# Shaping a minibinder for ribulose-phosphate 3-epimerase

The target is ribulose-phosphate 3-epimerase from Escherichia coli O6:H1.

Target sequence: MKQYLIAPSILSADFARLGEDTAKALAAGADVVHFDVMDNHYVPNLTIGPMVLKSLRNYGITAPIDVHLMVKPVDRIVPDFAAAGASIITFHPEASEHVDRTLQLIKENGCKAGLVFNPATPLSYLDYVMDKLDVILLMSVNPGFGGQSFIPQTLDKLREVRRRIDESGFDIRLEVDGGVKVNNIGEIAAAGADMFVAGSAIFDQPDYKKVIDEMRSELAKVSHE

Starting minibinder: MRRLTAEEQEVLDDFAAAYGEFPSAREVIRRFRAGELDLWDLRTYNFLMAQGVRDLSPFLAAR

Predicted starting complex, target first:
Amino acid sequence: MKQYLIAPSILSADFARLGEDTAKALAAGADVVHFDVMDNHYVPNLTIGPMVLKSLRNYGITAPIDVHLMVKPVDRIVPDFAAAGASIITFHPEASEHVDRTLQLIKENGCKAGLVFNPATPLSYLDYVMDKLDVILLMSVNPGFGGQSFIPQTLDKLREVRRRIDESGFDIRLEVDGGVKVNNIGEIAAAGADMFVAGSAIFDQPDYKKVIDEMRSELAKVSHE
Amino acid sequence: MRRLTAEEQEVLDDFAAAYGEFPSAREVIRRFRAGELDLWDLRTYNFLMAQGVRDLSPFLAAR
């Protein structure tokens, strides 16, 4: 089991050759495909749905696909993403009237389940559901808005969530999305993250293997402090 | 052909105006009017074409 997972966000990939570009990132050493779903209701932008995910599976992508639902309502689209081949489904607790039931629905459809926290979303949403979580995703930017840098207060939130995960005894990935780059990934890992979403930081590079190797090198510097 | 809501008609008209000369887009229009695609599907195809995709066949086959 790898200590650190790199999850390229295919929203930054070349959609004209999406299967090829996704496979190239995985061959370069990435672990998970990150799949951002925006409905132009929960966030002020619109992206991709289940048919794009299915096209990746039809192309032959066998790696885990981590679906980040930025949608409201949540429940009705969950079976569609599961049937399309999602491995992990995460959602924003503010988008569900019944968070416990939504987590159960995801798991009943054969997927790992997780919750997503916007920069200002309180961690109290974790209080009674830790036993149902496979992933906790902390956003280091506000979703659906462009031109954002990593929010430094996210490091303190990562430390607190890592403490809660460790004390819980449950096997939960701590994922971070927004502004992750070679030059900050080590600091983010030191704060407790173990799964890293990066979009343009990977796909805008001429050599995917080189940038992923550089990310791995920075992660390797994180001491057993 | 099914009756479209006002929203569905507006989205369809904008899609056709922007991309209706492309064969893949004409197939999307046909399927949408036939009730084979929902509004989310149409908006996804619009997004894909806005990203520069001109051959939607990999995505149409996945549907």

Every structure here is a prediction, and every statement about binding is inferred from those predictions, with nothing measured.

## The loop beside the target's Phe15

Problem: Val53 sits in a binder loop and rests against the target's Phe15. What happens with V53W?

Solution: Computed binding goes down, and the starting design remains the baseline. The candidate has no reliable docked position. Tryptophan can pair well with an aromatic neighbor, but its double ring may be too bulky for the space valine fills.

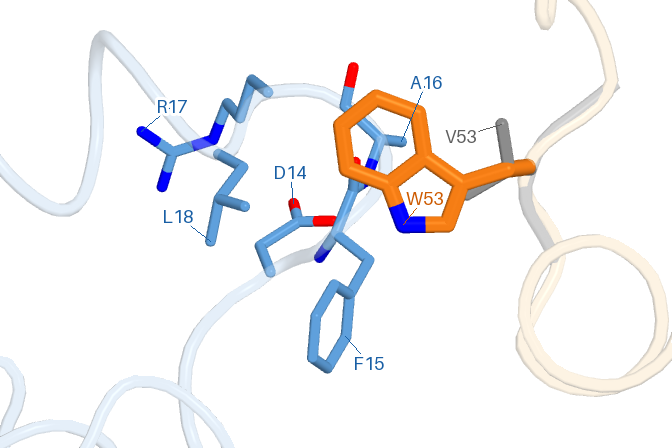
V53W overlaid on the baseline pose near the target's Phe15, with the old side chain in gray, the new one in orange and target residues in blue. In every panel, a dashed line is a polar contact in that particular model; only those that persist from model to model count as bonds in the text.

## The face of the binder's third helix

Problem: The binder's Tyr45 touches the target's Met51, while its Phe47 lies against the target's Phe15, Leu46, Thr47 and Ile48. How does Y45F+F47M fare?

Solution: The pair sends computed binding down and is dropped. The prediction no longer settles on a complex. Losing the flat ring at 47 is a plausible cause, but the hydroxyl at 45 disappears too, so neither replacement can be singled out.

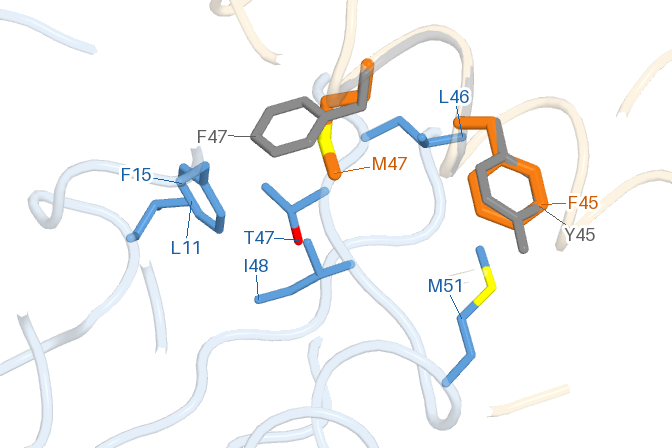
Y45F+F47M overlaid on the baseline pose, with the target's Phe15, Leu46, Ile48 and Met51.

Problem: Trp40 of the binder meets the target's Val37, Asp39 and Ile77. What does W40M do?

Solution: Computed binding holds about level, and the baseline keeps Trp40. Methionine retains the target's Ile77 and reaches Gly49 in place of Val37 and Asp39. A flexible, nonpolar chain can apparently stand in for the ring here.

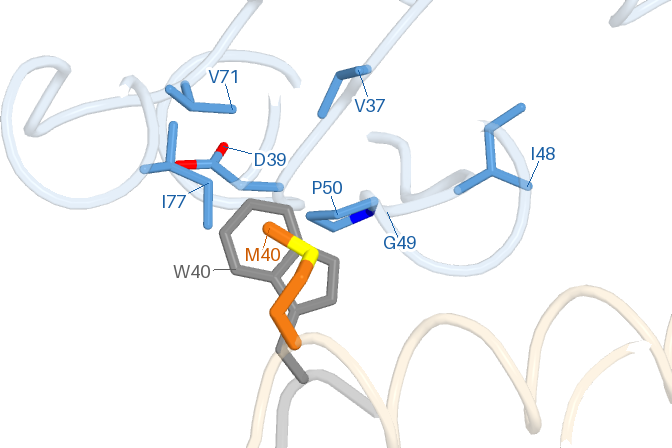
W40M among the target's Val37, Asp39, Gly49 and Ile77.

Problem: The binder's Phe47 spans the target's Phe15 and the loop from Leu46 to Ile48. What follows from F47Y, which adds one hydroxyl to the ring?

Solution: Down goes computed binding, so phenylalanine stays. The candidate's placement on the target is uncertain. The site probably fits phenylalanine closely, and a hydroxyl among mostly nonpolar neighbors would need both extra room and a hydrogen-bond partner.

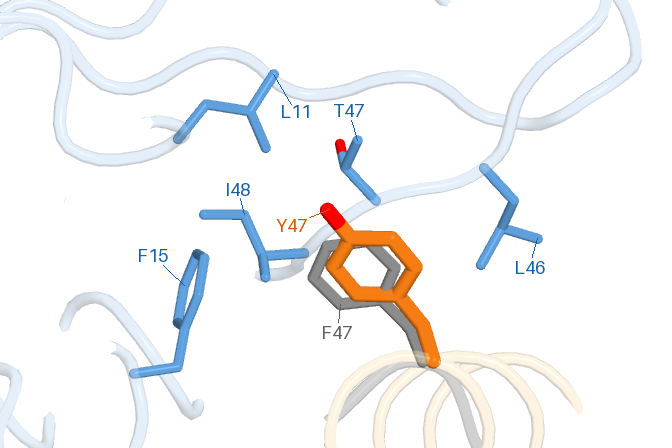
F47Y overlaid on the baseline pose beside the target's Leu11, Phe15 and Ile48.

## The binder's second helix

Problem: Ser24 of the binder makes no consistent contact with the target. What is the effect of S24T?

Solution: Computed binding goes up, and this candidate becomes the baseline. Thr24 has no consistent target contact either. Elsewhere, the binder's Trp40 loses the target's Ile77, and its Phe47 loses the target's Leu46. The contacts do not explain the gain.

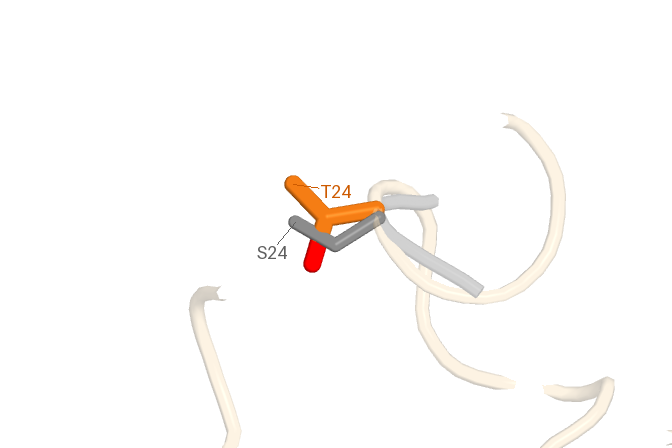
S24T, with no target residue near enough to be drawn.

## Around the target's Ile48, Met51 and Val52

Problem: In the current baseline, Thr44 on the binder's third helix touches only the target's Met51. How does T44I change things?

Solution: Computed binding goes up sharply, and Ile44 joins Thr24 in the baseline. The new side chain contacts both Ile48 and Met51 of the target. Isoleucine keeps threonine's branch next to the backbone but trades the hydroxyl for an ethyl group. That particular nonpolar shape likely fits snugly against these two greasy residues.

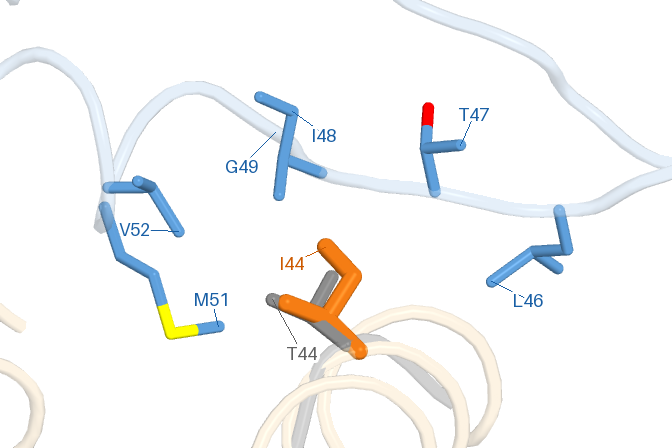
T44I beside the target's Ile48, Met51 and Val52.

Problem: Phe59, on the binder's fourth helix, leans on the target's Val52 and Ser55. What comes of F59Q?

Solution: There is a large drop in computed binding, and Phe59 is retained. No dependable bound arrangement emerges. Glutamine could in principle hydrogen-bond to a serine, but its polar amide is probably a poor substitute for a broad ring covering the target's Val52.

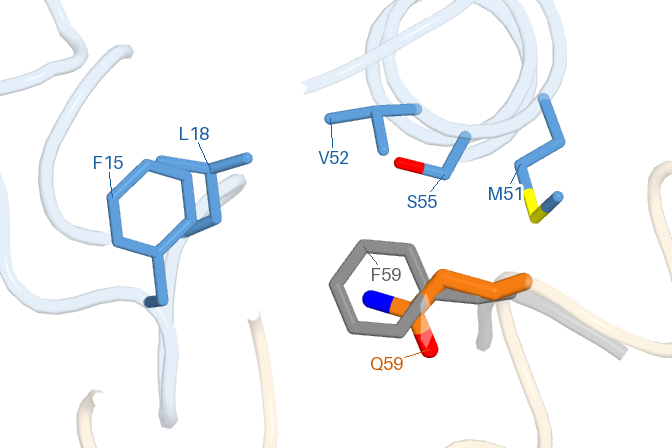
F59Q overlaid on the baseline pose near the target's Val52 and Ser55.

Problem: The binder's Ile44 contacts the target's Ile48 and Met51, and its Val53 contacts the target's Phe15. Where does I44Y+V53I lead?

Solution: Computed binding goes far down, leaving the baseline as it is. The candidate cannot be placed with confidence. Both replacements add bulk, and tyrosine also brings a rigid ring and a polar tip. Crowding is a reasonable guess, though it could arise at either position.

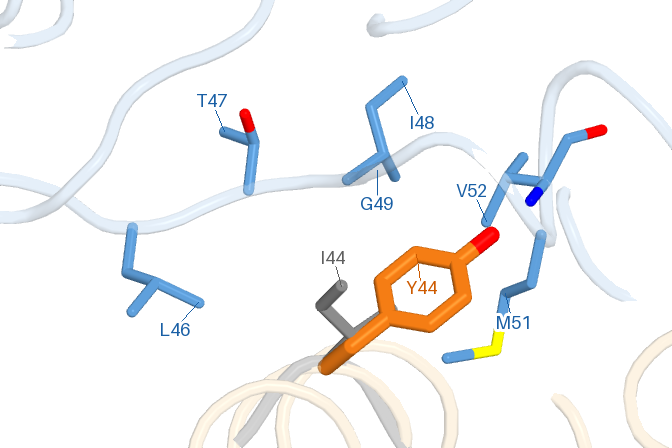
The I44Y replacement overlaid on the baseline pose, with the target's Ile48 and Met51.

## Along the third helix, from the target's Phe15 to Leu46

Problem: The binder's Phe47 now touches the target's Phe15, Thr47 and Ile48. How does the design respond to F47V?

Solution: With valine, computed binding goes down steeply, and the replacement is discarded. The docking becomes unreliable. Valine is nonpolar but likely too short to bridge the target's Phe15 and Ile48. Together with the tyrosine result, this suggests a site that needs phenylalanine's size as well as its chemistry.

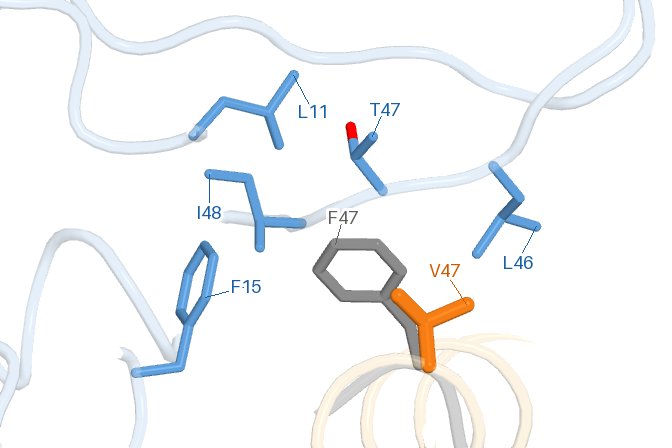
F47V overlaid on the baseline pose near the target's Phe15, Thr47 and Ile48.

Problem: The binder's Asp41 touches the target's Met51, and the binder's Gln51 touches the target's Phe15. What does D41E+Q51K bring?

Solution: Computed binding goes up, and both replacements enter the baseline. Glu41 only grazes the target's Met51, while Lys51 keeps the contact with Phe15. Lysine can lay its carbon chain or its positive charge against an aromatic ring, and glutamate generally suits a helix better than aspartate does. Either could help, but the two arrive together and neither can take the credit.

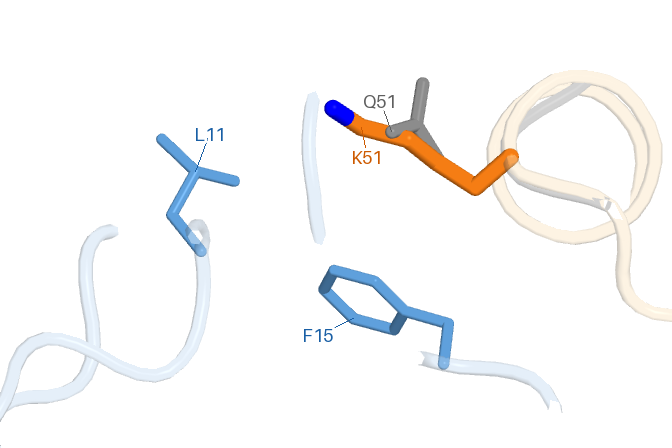
The Q51K replacement next to the target's Leu11 and Phe15.

Problem: Arg43 of the binder lies against the target's Leu46. What is the result of R43K?

Solution: Little changes in computed binding, so the baseline keeps arginine. Lys43 still meets the target's Leu46, and the binder's Glu41 gains a firmer contact with the target's Met51. Arginine and lysine both carry a positive charge on a long carbon stem, which may be why they are interchangeable here.

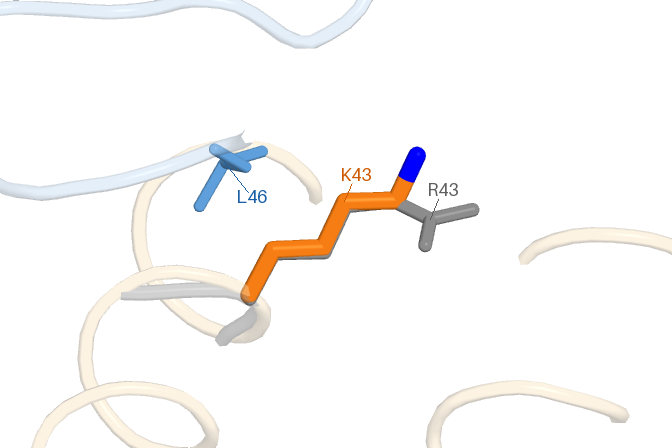
R43K beside the target's Leu46.

## Position 44 and its neighbor on the helix

Problem: The binder's Ile44 sits against the target's Ile48 and Met51. How does I44M, with its unbranched nonpolar chain, compare?

Solution: Computed binding goes down by a wide margin, and isoleucine stays. Met44 touches the same two target residues, although the binder's Trp40 loses a contact with the target's Val71. Having the same neighbors does not guarantee the same fit, and flexible methionine may fill the space less tightly than compact isoleucine.

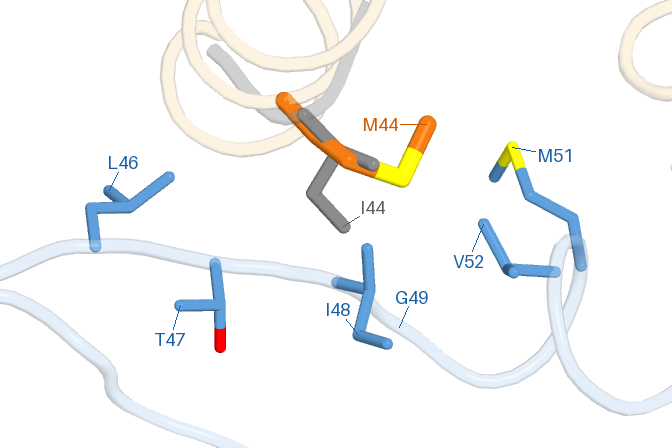
I44M facing the target's Ile48 and Met51.

Problem: I44T puts the starting residue back where the binder's Ile44 meets the target's Ile48 and Met51. What happens now that Glu41 and Lys51 are present?

Solution: The reversal takes computed binding a long way down and is not kept. Thr44 reaches only the target's Met51, and the binder's Trp40 again loses the target's Val71. This mirrors the earlier gain and suggests that branching is insufficient without the nonpolar reach to the target's Ile48.

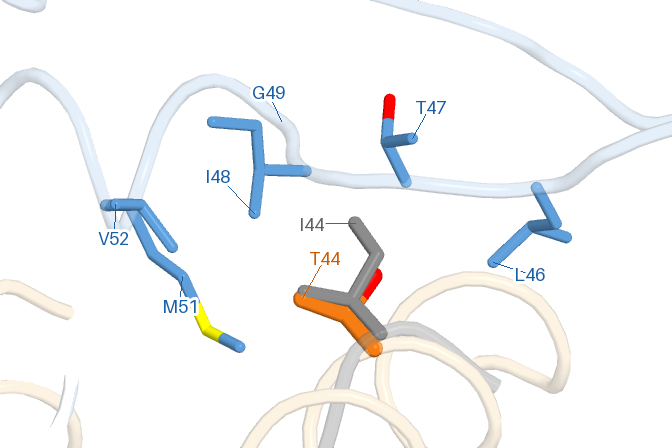
I44T with the target's Ile48, Met51 and Val52.

Problem: Leucine has the same atoms as isoleucine, with its branch one carbon farther out. What does I44L do at the binder's contact with the target's Ile48 and Met51?

Solution: Computed binding goes down heavily, so Ile44 remains. The prediction yields no trustworthy pose. Since size and greasiness are essentially unchanged, shape is the likely cause. Of the residues tried here, only isoleucine is both wholly nonpolar and branched next to the backbone.

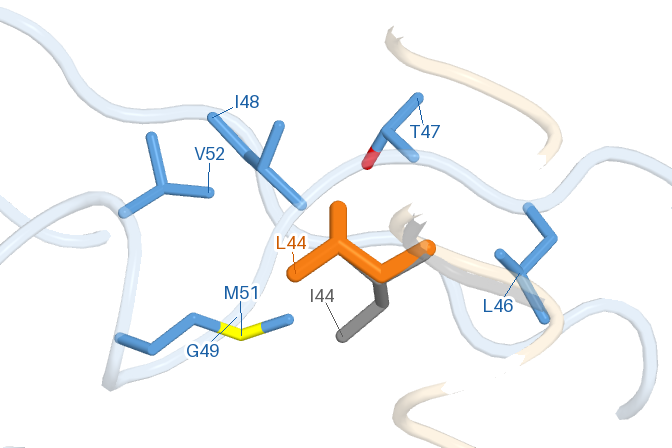
I44L overlaid on the baseline pose by the target's Ile48 and Met51.

Problem: The binder's Arg43 contacts the target's nonpolar Leu46. How does R43V fare there?

Solution: A steep fall in computed binding leaves Arg43 in place. The candidate lacks a well-defined position on the target. Valine might seem a natural partner for leucine, but it has neither the length nor the charge that arginine and lysine share, and it is less at home in a helix. Any of these differences could matter.

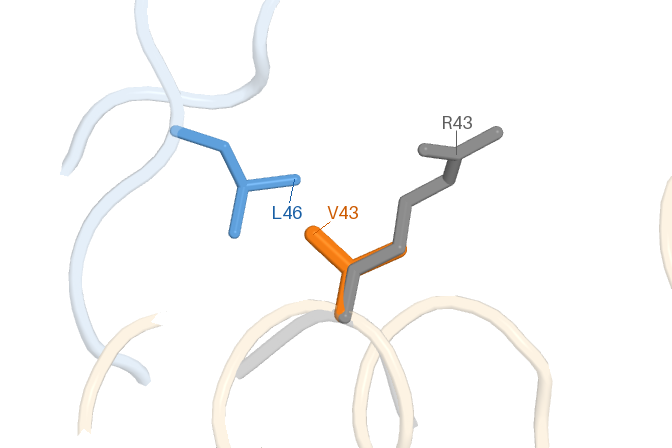
R43V overlaid on the baseline pose next to the target's Leu46.

## The whole interface

The best design carries S24T+D41E+T44I+Q51K. Its computed binding is far above that of the start, and its interface is predicted with confidence.

Final minibinder: MRRLTAEEQEVLDDFAAAYGEFPTAREVIRRFRAGELDLWELRIYNFLMAKGVRDLSPFLAAR

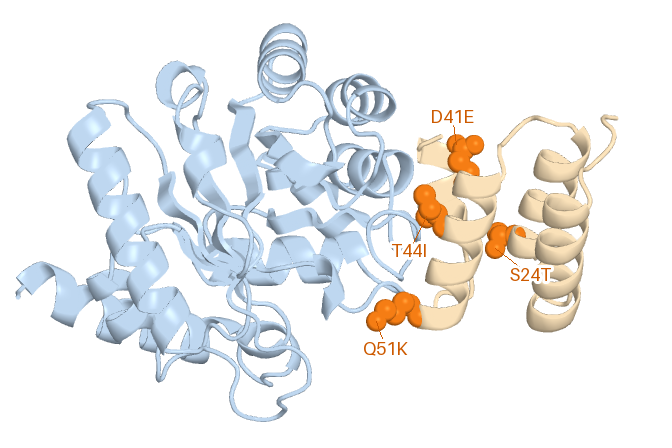
The final complex, with the target in pale blue, the binder in pale orange and the side chains that differ from the start as orange spheres.

The predictions favor a binder that closely fits the largely nonpolar surface around the target's Phe15, Ile48, Met51 and Val52. The clearest preference is for isoleucine at binder position 44, against the target's Ile48 and Met51. Phenylalanine is favored at 47, where it meets the target's Leu11, Phe15, Thr47 and Ile48, and at 59, over the target's Val52 and Ser55.

Binder position 43 does well with a long, positively charged side chain along the target's Leu46, and position 40 accepts tryptophan or methionine. Small Val53 is favored over tryptophan beside the target's Phe15. Glu41 and Lys51 are supported only as a pair, and Thr24 helps without an evident contact. The binder's Tyr45, Leu48 and Ala62 complete the interface, but none is tested alone.

The replacements to avoid, by these predictions, are threonine, methionine or leucine at 44, tyrosine or valine at 47, valine at 43, tryptophan at 53 and glutamine at 59. On this surface, a nonpolar side chain appears to need a matching shape as well.